Mutations in a minibinder against Terasakiella hemerythrin

The target was hemerythrin from Terasakiella.

Target sequence: MIKIEWDDYLATGIDVIDMDHKILLGLINQVFDVGVEKDDAKLTLILESLADYVDEHFKREEILMQICGYKNLEEHKEKHRKITETVQGLFKIYQTNPALVNIDGFQTFLADWLPTHILNEDHGYKDTLLANRDLIEMVKDRI

Starting binder sequence: QLSRKEKNFQIIKFLAYYYFYKNNGKALSFEELIEELKDFGIDFDEEELEELKELYEEWKKELENQ

Structure prediction before any mutation:
Amino acid sequence: MIKIEWDDYLATGIDVIDMDHKILLGLINQVFDVGVEKDDAKLTLILESLADYVDEHFKREEILMQICGYKNLEEHKEKHRKITETVQGLFKIYQTNPALVNIDGFQTFLADWLPTHILNEDHGYKDTLLANRDLIEMVKDRI
Amino acid sequence: QLSRKEKNFQIIKFLAYYYFYKNNGKALSFEELIEELKDFGIDFDEEELEELKELYEEWKKELENQ
């Protein structure tokens, strides 16, 4: 398992999205901390929060990409769908039988995936979203 | 902190376990695992792939025997 530290090079410049990324990073680090303690009740709560927050975060990103007219929205949504399916599928397996889940490997996977996804995919929408800050400001409290 | 090789193999094992259970106990080939990881944006250089393949093929024998 690997702890992740926030670094400013991860920033998209979109405040609501950058806050979401910091929260996701924190949840991935909590899987690290609780996985070391082997507290199954806490781990269940953290995995549930992670699965829920990943879904909410992607909905916010996709709404912003859509209203700003990001050209690669559908390709980006497909990457979101795939990770969401994996995170939610793993959580369902964990609820059925925790022994079937490699928690150390899962945390390590997410810790590698999140910065990579931000830099390779989310930074792709930066120019489009930043050009539409007024639009984003109008909707930020409703998303 | 894990070395880069240890990190890479932890990721390989996670995804292999995940698909093994989803595919009713049928392990993915190394090439199928690498394609799945590329879809997540996770990629390895040629030297890393050679090392990981050797490790995976040995570990896969243990996985299929369980």
């Amino acid at each position: 398992m690997i702890k992740i530290e926030w670094d400013d090079y991860l920033a998209t410049g979109i405040d609501v999205i950058d806050m979401d990324h910091k929260i996701l990073l924190g949840l991935i680090n909590q899987v690290f901390d609780v996985g070391v303690e082997k507290d199954d009740a806490k781990l269940t709560l953290i995995l549930e929060s992670l699965a829920d927050y990943v879904d909410e975060h992607f909905k916010r990103e996709e709404i912003l990409m859509q209203i700003c007219g990001y050209k690669n929205l559908e390709e980006h949504k497909e990457k979101h769908r795939k990770i969401t399916e994996t995170v939610q599928g793993l959580f369902k397996i964990y609820q059925t039988n925790p022994a079937l889940v490699n928690i150390d490997g899962f945390q390590t996977f997410l810790a590698d995936w999140l910065p990579t996804h931000i830099l390779n995919e989310d930074h792709g929408y930066k120019d489009t979203l930043l050009a539409n800050r007024d639009l984003i400001e109008m909707v930020k409290d409703r998303i | 902190q894990l070395s880069r090789k240890e990190k890479n193999f932890q990721i390989i094992k996670f995804l292999a376990y995940y698909y093994f259970y989803k595919n009713n106990g049928k392990a993915l080939s190394f090439e199928e695992l690498i394609e799945e990881l590329k879809d997540f944006g996770i990629d390895f250089d040629e030297e890393e792939l050679e090392e990981l393949k050797e490790l995976y093929e040995e570990w896969k024998k243990e996985l299929e025997n369980q």

The structures and binding effects described here, however plausible, were all predicted by computation and never measured.

Trial 1 combined the binder mutations K13A and I42F, and predicted binding was greatly improved. Position 13, in the first helix, only grazed the target's Asn102 as either lysine or alanine. In a binder loop, Ile42 had rested against the target's Phe109, whereas the larger Phe42 also reached Asp112 and Trp113. The binder's Lys7 gained packing against Asp112 as well. Fuller coverage of this aromatic patch may have helped, but neither mutation was tested alone. Both were carried forward into the parent, the best design so far.

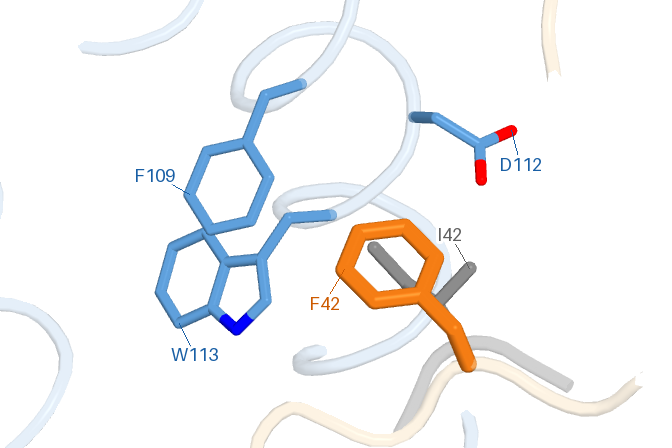
I42F is shown near the target's Phe109, Asp112 and Trp113, with the old side chain gray, the new one orange and target residues blue. Throughout, dashed lines are the polar contacts of just the one model drawn; the text goes by what most predictions agree on, which may be fewer bonds.

Trial 2 introduced Y18L, and the variant was predicted to bind much worse than the parent. Tyr18, in the binder's first helix, had hydrogen-bonded to the backbone of the target's Glu85 and lain against Thr86, Gly89 and Ile93. With leucine, the binder could not be placed reliably. Glycine leaves room for a flat ring to approach a helix closely, and leucine probably lacked both that shape and the polar tip.

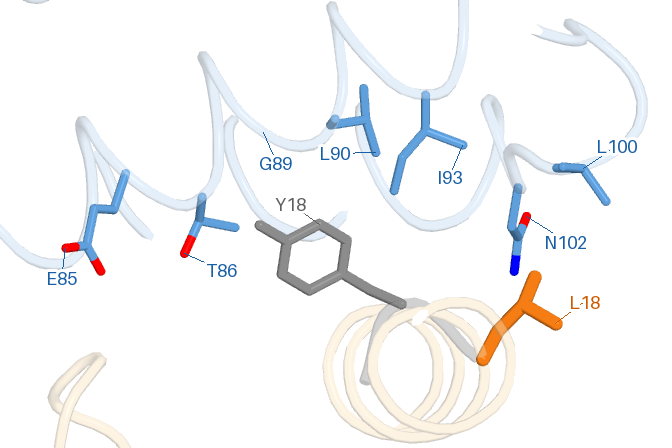
Y18L is overlaid on the parent's pose, with the target's Glu85, Thr86, Gly89, Leu90, Ile93, Leu100 and Asn102.

In trial 3, F40I was predicted to diminish binding sharply. Phe40, in the second helix, had nestled against the target's Lys82, Ile83 and Phe109, with a backbone hydrogen bond to Trp113. The variant had no trustworthy bound structure. Although still hydrophobic, the shorter, branched isoleucine presumably could not fill the space the ring had occupied.

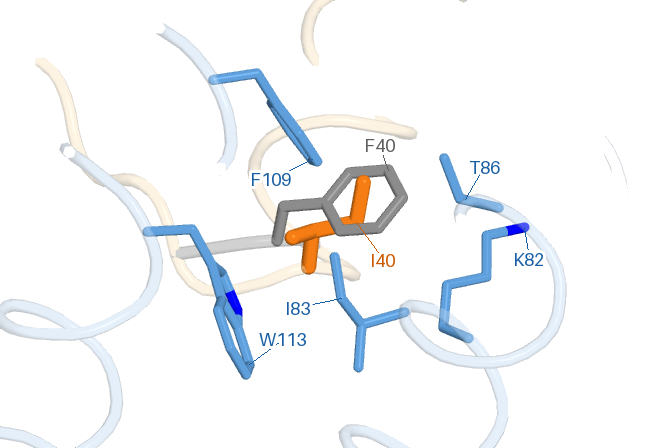
F40I is shown with the target's Lys82, Ile83, Thr86, Phe109 and Trp113.

Trial 4 made F42Q, which reduced predicted binding. Glutamine formed a hydrogen bond to the target's Asp112 but gave up the ring's packing on Phe109, Asp112 and Trp113. Nearby, the binder's Asp39 gained a backbone hydrogen bond with the target's Lys79, and Phe40 settled against Trp113. These gains did not compensate, suggesting that a polar amide was a poor neighbor for the aromatic patch.

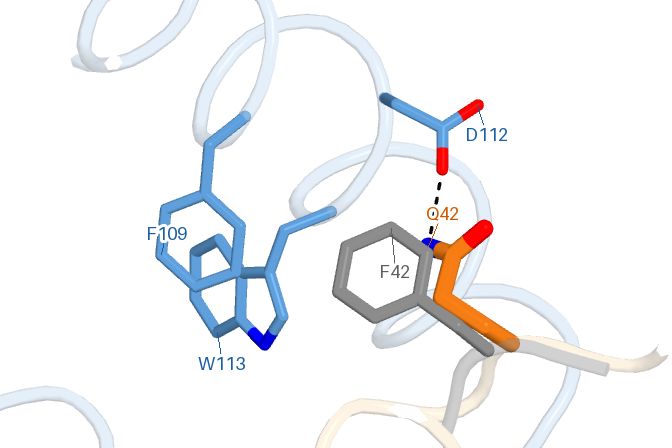
F42Q is shown with the target's Phe109, Asp112 and Trp113.

The mutation in trial 5, I11L, was expected to hurt binding badly. Ile11, in the first helix, had fitted against the target's Thr108, Phe109 and Asp112. Leucine kept Thr108 and Phe109 but lost Asp112, while the binder's Phe40 gained contact with Trp113. Because leucine and isoleucine are isomers, the result pointed to a site sensitive to where the side chain branches.

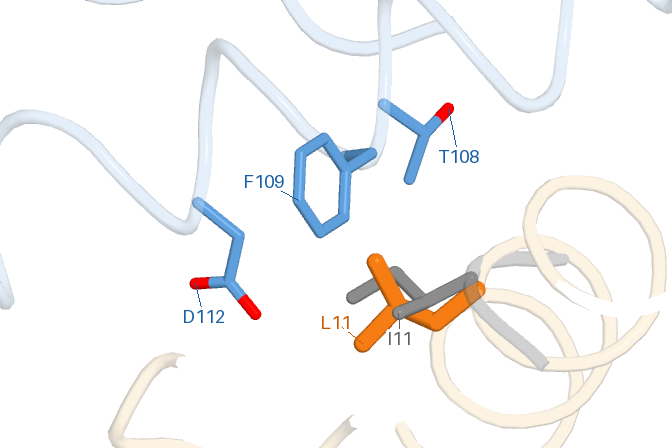
I11L is shown with the target's Thr108, Phe109 and Asp112.

Trial 6 paired Y18W with G41A, and predicted binding was greatly reduced. Trp18 lay across the target's Glu85, Thr86, Gly89, Leu90 and Ile93, and hydrogen-bonded to Thr86 instead of the Glu85 backbone. Loop position 41, already skimming the target's Thr116, now also brushed Asn120. Elsewhere, the binder's Leu15 reached Phe109 and its Tyr17 bonded to the backbone of Leu100, but Tyr21 lost its packing on Leu100. The bulky indole may have shifted the helix, or alanine may have strained a loop that needed glycine's flexibility. The trial could not separate these possibilities.

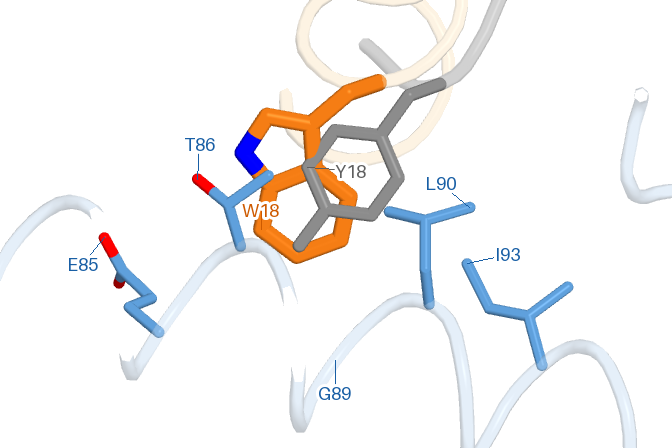
Y18W is shown with the target's Glu85, Thr86, Gly89, Leu90 and Ile93.

Trial 7 introduced A27P, which was predicted to boost binding. Neither residue at this loop position made lasting contact with the target, so the interface offered no direct explanation. Proline restricts backbone motion and may have steadied the link between the first two helices. The mutation joined K13A and I42F in the parent.

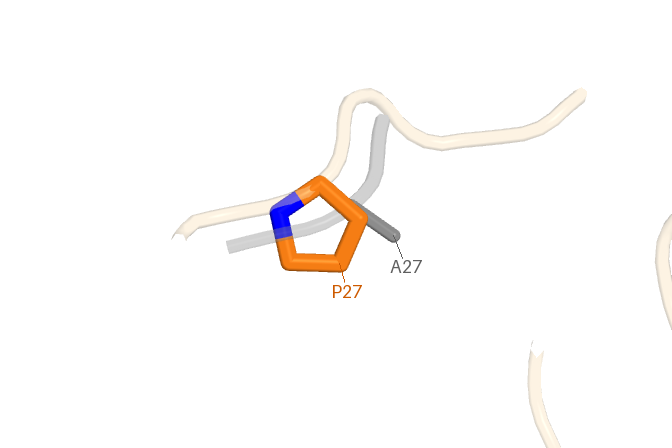
A27P is shown, with no target residue close enough to be drawn.

In trial 8, Y21F and E36Q together were predicted to make binding much worse. Phe21, in the first helix, rested on the target's Leu100 as tyrosine had. In the second helix, the salt bridge from Glu36 to the target's Lys82 became a neutral hydrogen bond. The binder's Leu15 and Asp39 gained packing on Phe109 and Lys82, respectively. Loss of the charge pair was a plausible cause, although removal of the tyrosine hydroxyl could also have contributed.

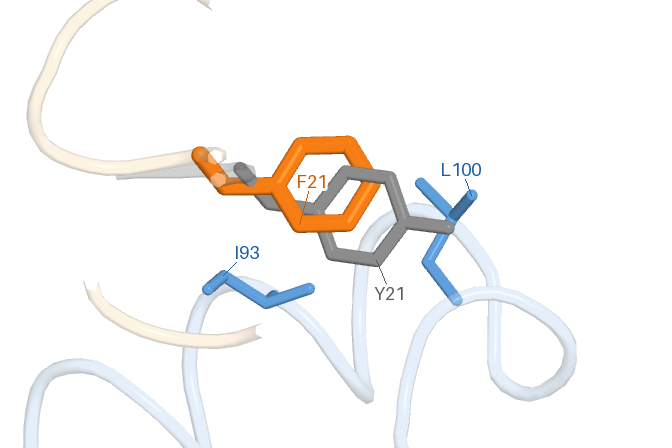
Y21F is shown with the target's Ile93 and Leu100.

Trial 9 made Y17Q, and predicted binding was essentially unchanged. In the parent, Tyr17 of the first helix had no persistent target contact, and glutamine only grazed the target's Asn102. Unlike its neighbor Tyr18, this ring appeared dispensable. The parent was retained.

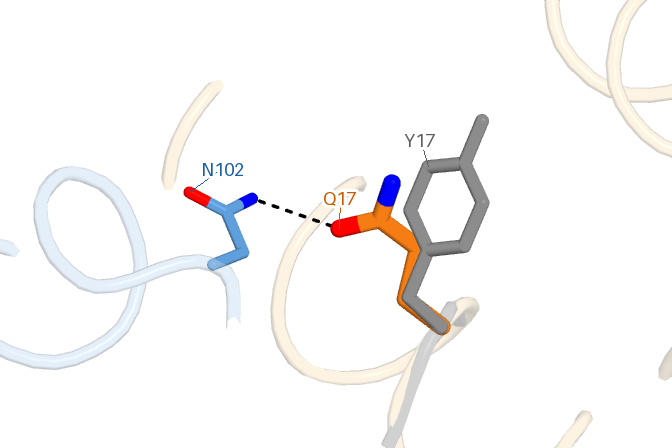
Y17Q is shown with the target's Asn102.

Trial 10 combined Q1K with I11L, and the variant was predicted to bind far worse. Gln1, at the binder's tip, had only brushed the target's Ile2 and Lys3, whereas Ile11 had pressed against Thr108, Phe109 and Asp112. No reliable binding mode emerged. I11L had been harmful alone in trial 5, making it the likelier cause, and the terminal lysine did not rescue it.

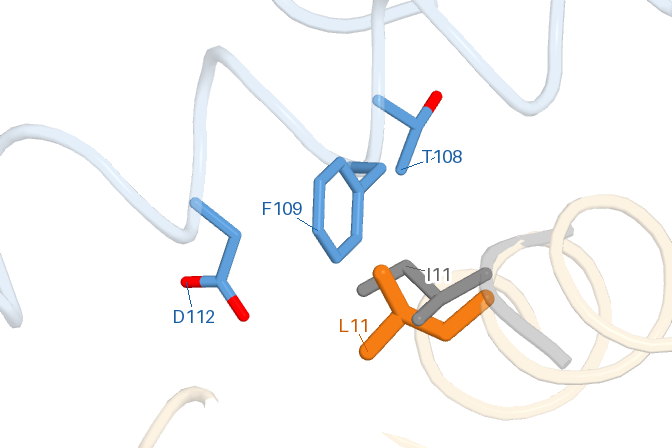
I11L is shown with the target's Thr108, Phe109 and Asp112.

In trial 11, L55F reduced predicted binding. Position 55 lay in the third helix, and neither side chain engaged the target consistently. The contacts therefore did not explain the loss, though the larger ring may have disturbed the packing of the binder's own helices.

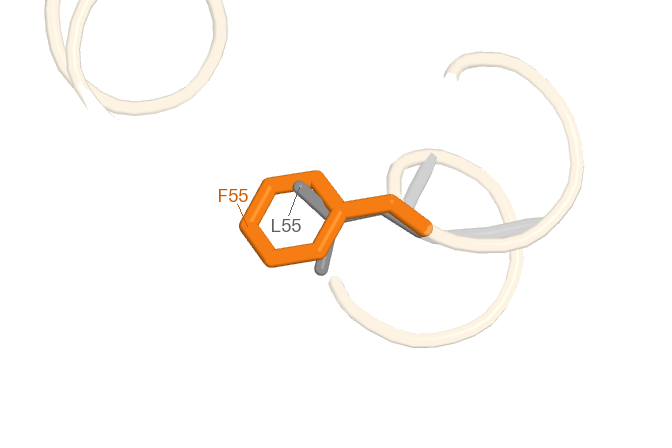
L55F is shown, with no target residue close enough to be drawn.

Trial 12 brought together Q1R and I11E, a pair expected to hurt binding severely. The variant could not be positioned with confidence. Gln1 had been marginal, but glutamate at position 11 would have put a negative charge against the target's hydrophobic Phe109 and beside its acidic Asp112. That mismatch seemed the more likely problem, although neither mutation was isolated.

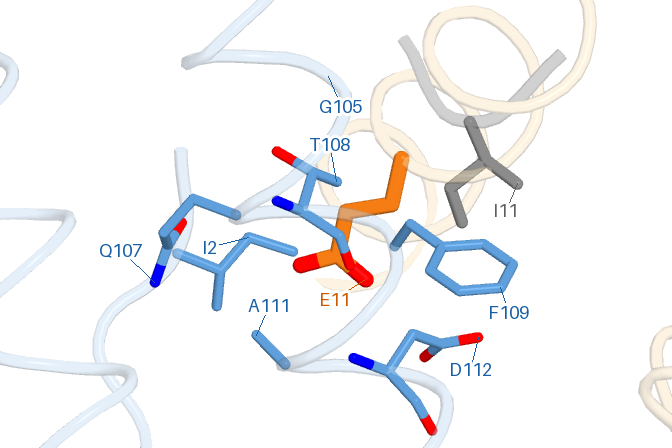
I11E is overlaid on the parent's pose, with the target's Ile2, Gly105, Gln107, Thr108, Phe109, Ala111 and Asp112.

Trial 13 combined A13T and F42M, leaving predicted binding about the same. Thr13 skimmed the target's Asn102 as alanine had. Met42 lost the ring's packing on Phe109 and Trp113 and only grazed Asp112. Meanwhile, the binder's Asp39 gained a salt bridge to the target's Lys79, and its Phe14 lost contact with Thr86. The new charge pair or Thr13 may have offset the losses, but in this combination a ring at position 42 was not essential. Neither mutation was kept.

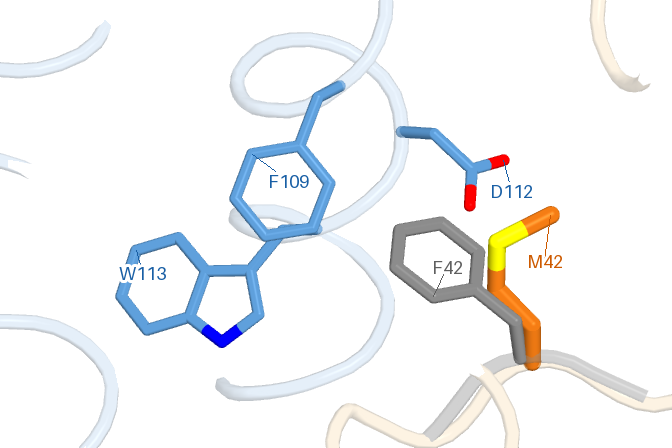
F42M is shown with the target's Phe109, Asp112 and Trp113.

With L15F in trial 14, the binder was predicted to bind worse. Leu15, in the first helix, had made no regular target contact. Phenylalanine reached the target's Thr86 and Phe109, and the binder's Asp39 gained packing on Lys82. However, Ile11 lost contact with Asp112, and Phe42 with Trp113. The added bulk seemed to have displaced neighbors that already fitted well.

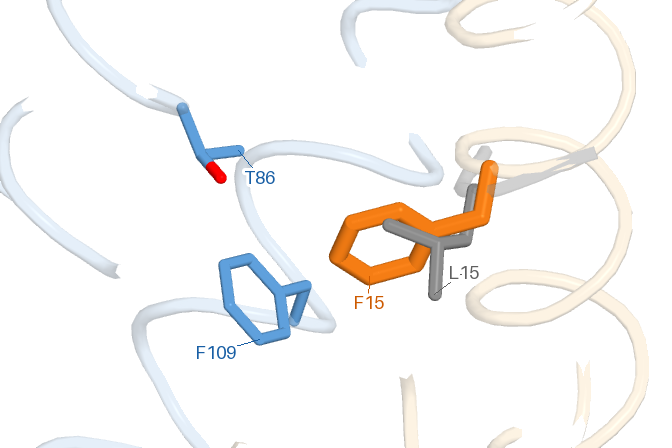
L15F is shown with the target's Thr86 and Phe109.

Trial 15 introduced Y18V, and predicted binding was greatly reduced. Valine kept neither the hydrogen bond to the target's Glu85 backbone nor the packing on Thr86, Gly89, Leu90 and Ile93. The binder's Tyr17 now touched Leu100 and bonded to its backbone, and Tyr21 reached Ile93, without making up the loss. Together with the leucine and tryptophan variants, this suggested that the site favored tyrosine's particular length, flat ring and hydroxyl.

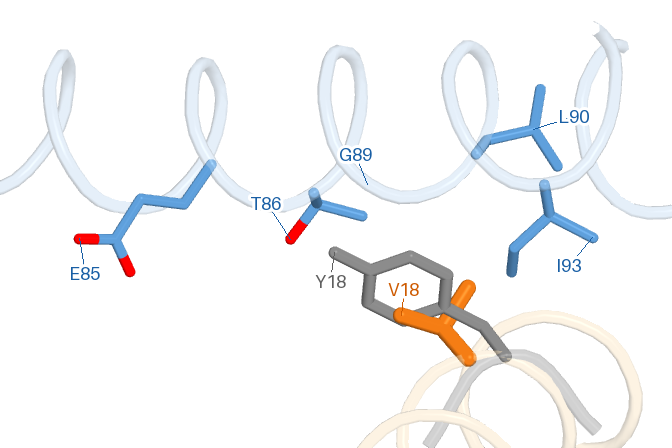
Y18V is shown with the target's Glu85, Thr86, Gly89, Leu90 and Ile93.

In trial 16, K7R was predicted to diminish binding strongly. Like lysine, arginine at this first-helix position lay against the target's Ile2, Thr108 and Asp112 and formed a salt bridge with Asp112. The contacts gave no reason for the decline. Its broader charged group may have fitted less well, but conserving charge was evidently not enough.

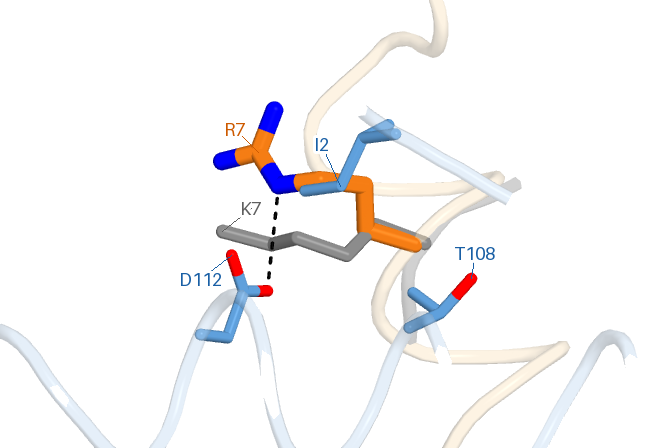
K7R is shown with the target's Ile2, Thr108 and Asp112.

The best design overall came from trial 7 and carried K13A, A27P and I42F. It had a confidently modelled interface and was predicted to bind far better than the starting binder.

Final binder sequence: QLSRKEKNFQIIAFLAYYYFYKNNGKPLSFEELIEELKDFGFDFDEEELEELKELYEEWKKELENQ

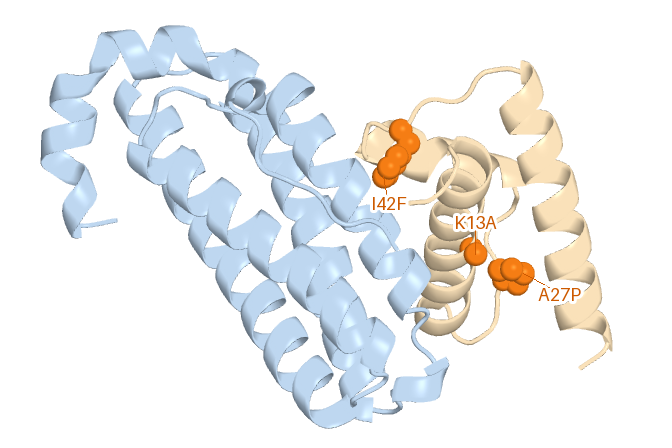
The final complex is shown with the target pale blue, the binder pale orange and the side chains that differ from the start as orange spheres.

For this target, the predictions favored a closely fitted hydrophobic center. They preferred isoleucine at binder position 11 against the target's Thr108, Phe109 and Asp112, tyrosine at 18 across Gly89 and bonded to the Glu85 backbone, and phenylalanine at 40 against Lys82, Ile83 and Phe109. The binder's Phe14, never mutated, covered the target's Thr86, Leu90, Gly105, Phe106 and Phe109. At position 42, phenylalanine was favored over glutamine, while methionine was tolerated alongside A13T.

Around this center, the predictions favored lysine at binder position 7 opposite the target's Asp112, and keeping both Tyr21 on Leu100 and the acidic Glu36 opposite Lys82. The binder's Asp39 and Lys22 made salt bridges to the target's Lys82 and Glu85, respectively, and its Leu2 and Gln10 engaged the target's N-terminus, though none was tested. Proline was preferred at loop position 27, and positions 13 and 17 appeared more forgiving. The predictions argued against smaller aliphatic residues at 18 or 40, added bulk at 15 or 55, an acid at 11, and assuming that swaps as conservative as I11L or K7R would be harmless.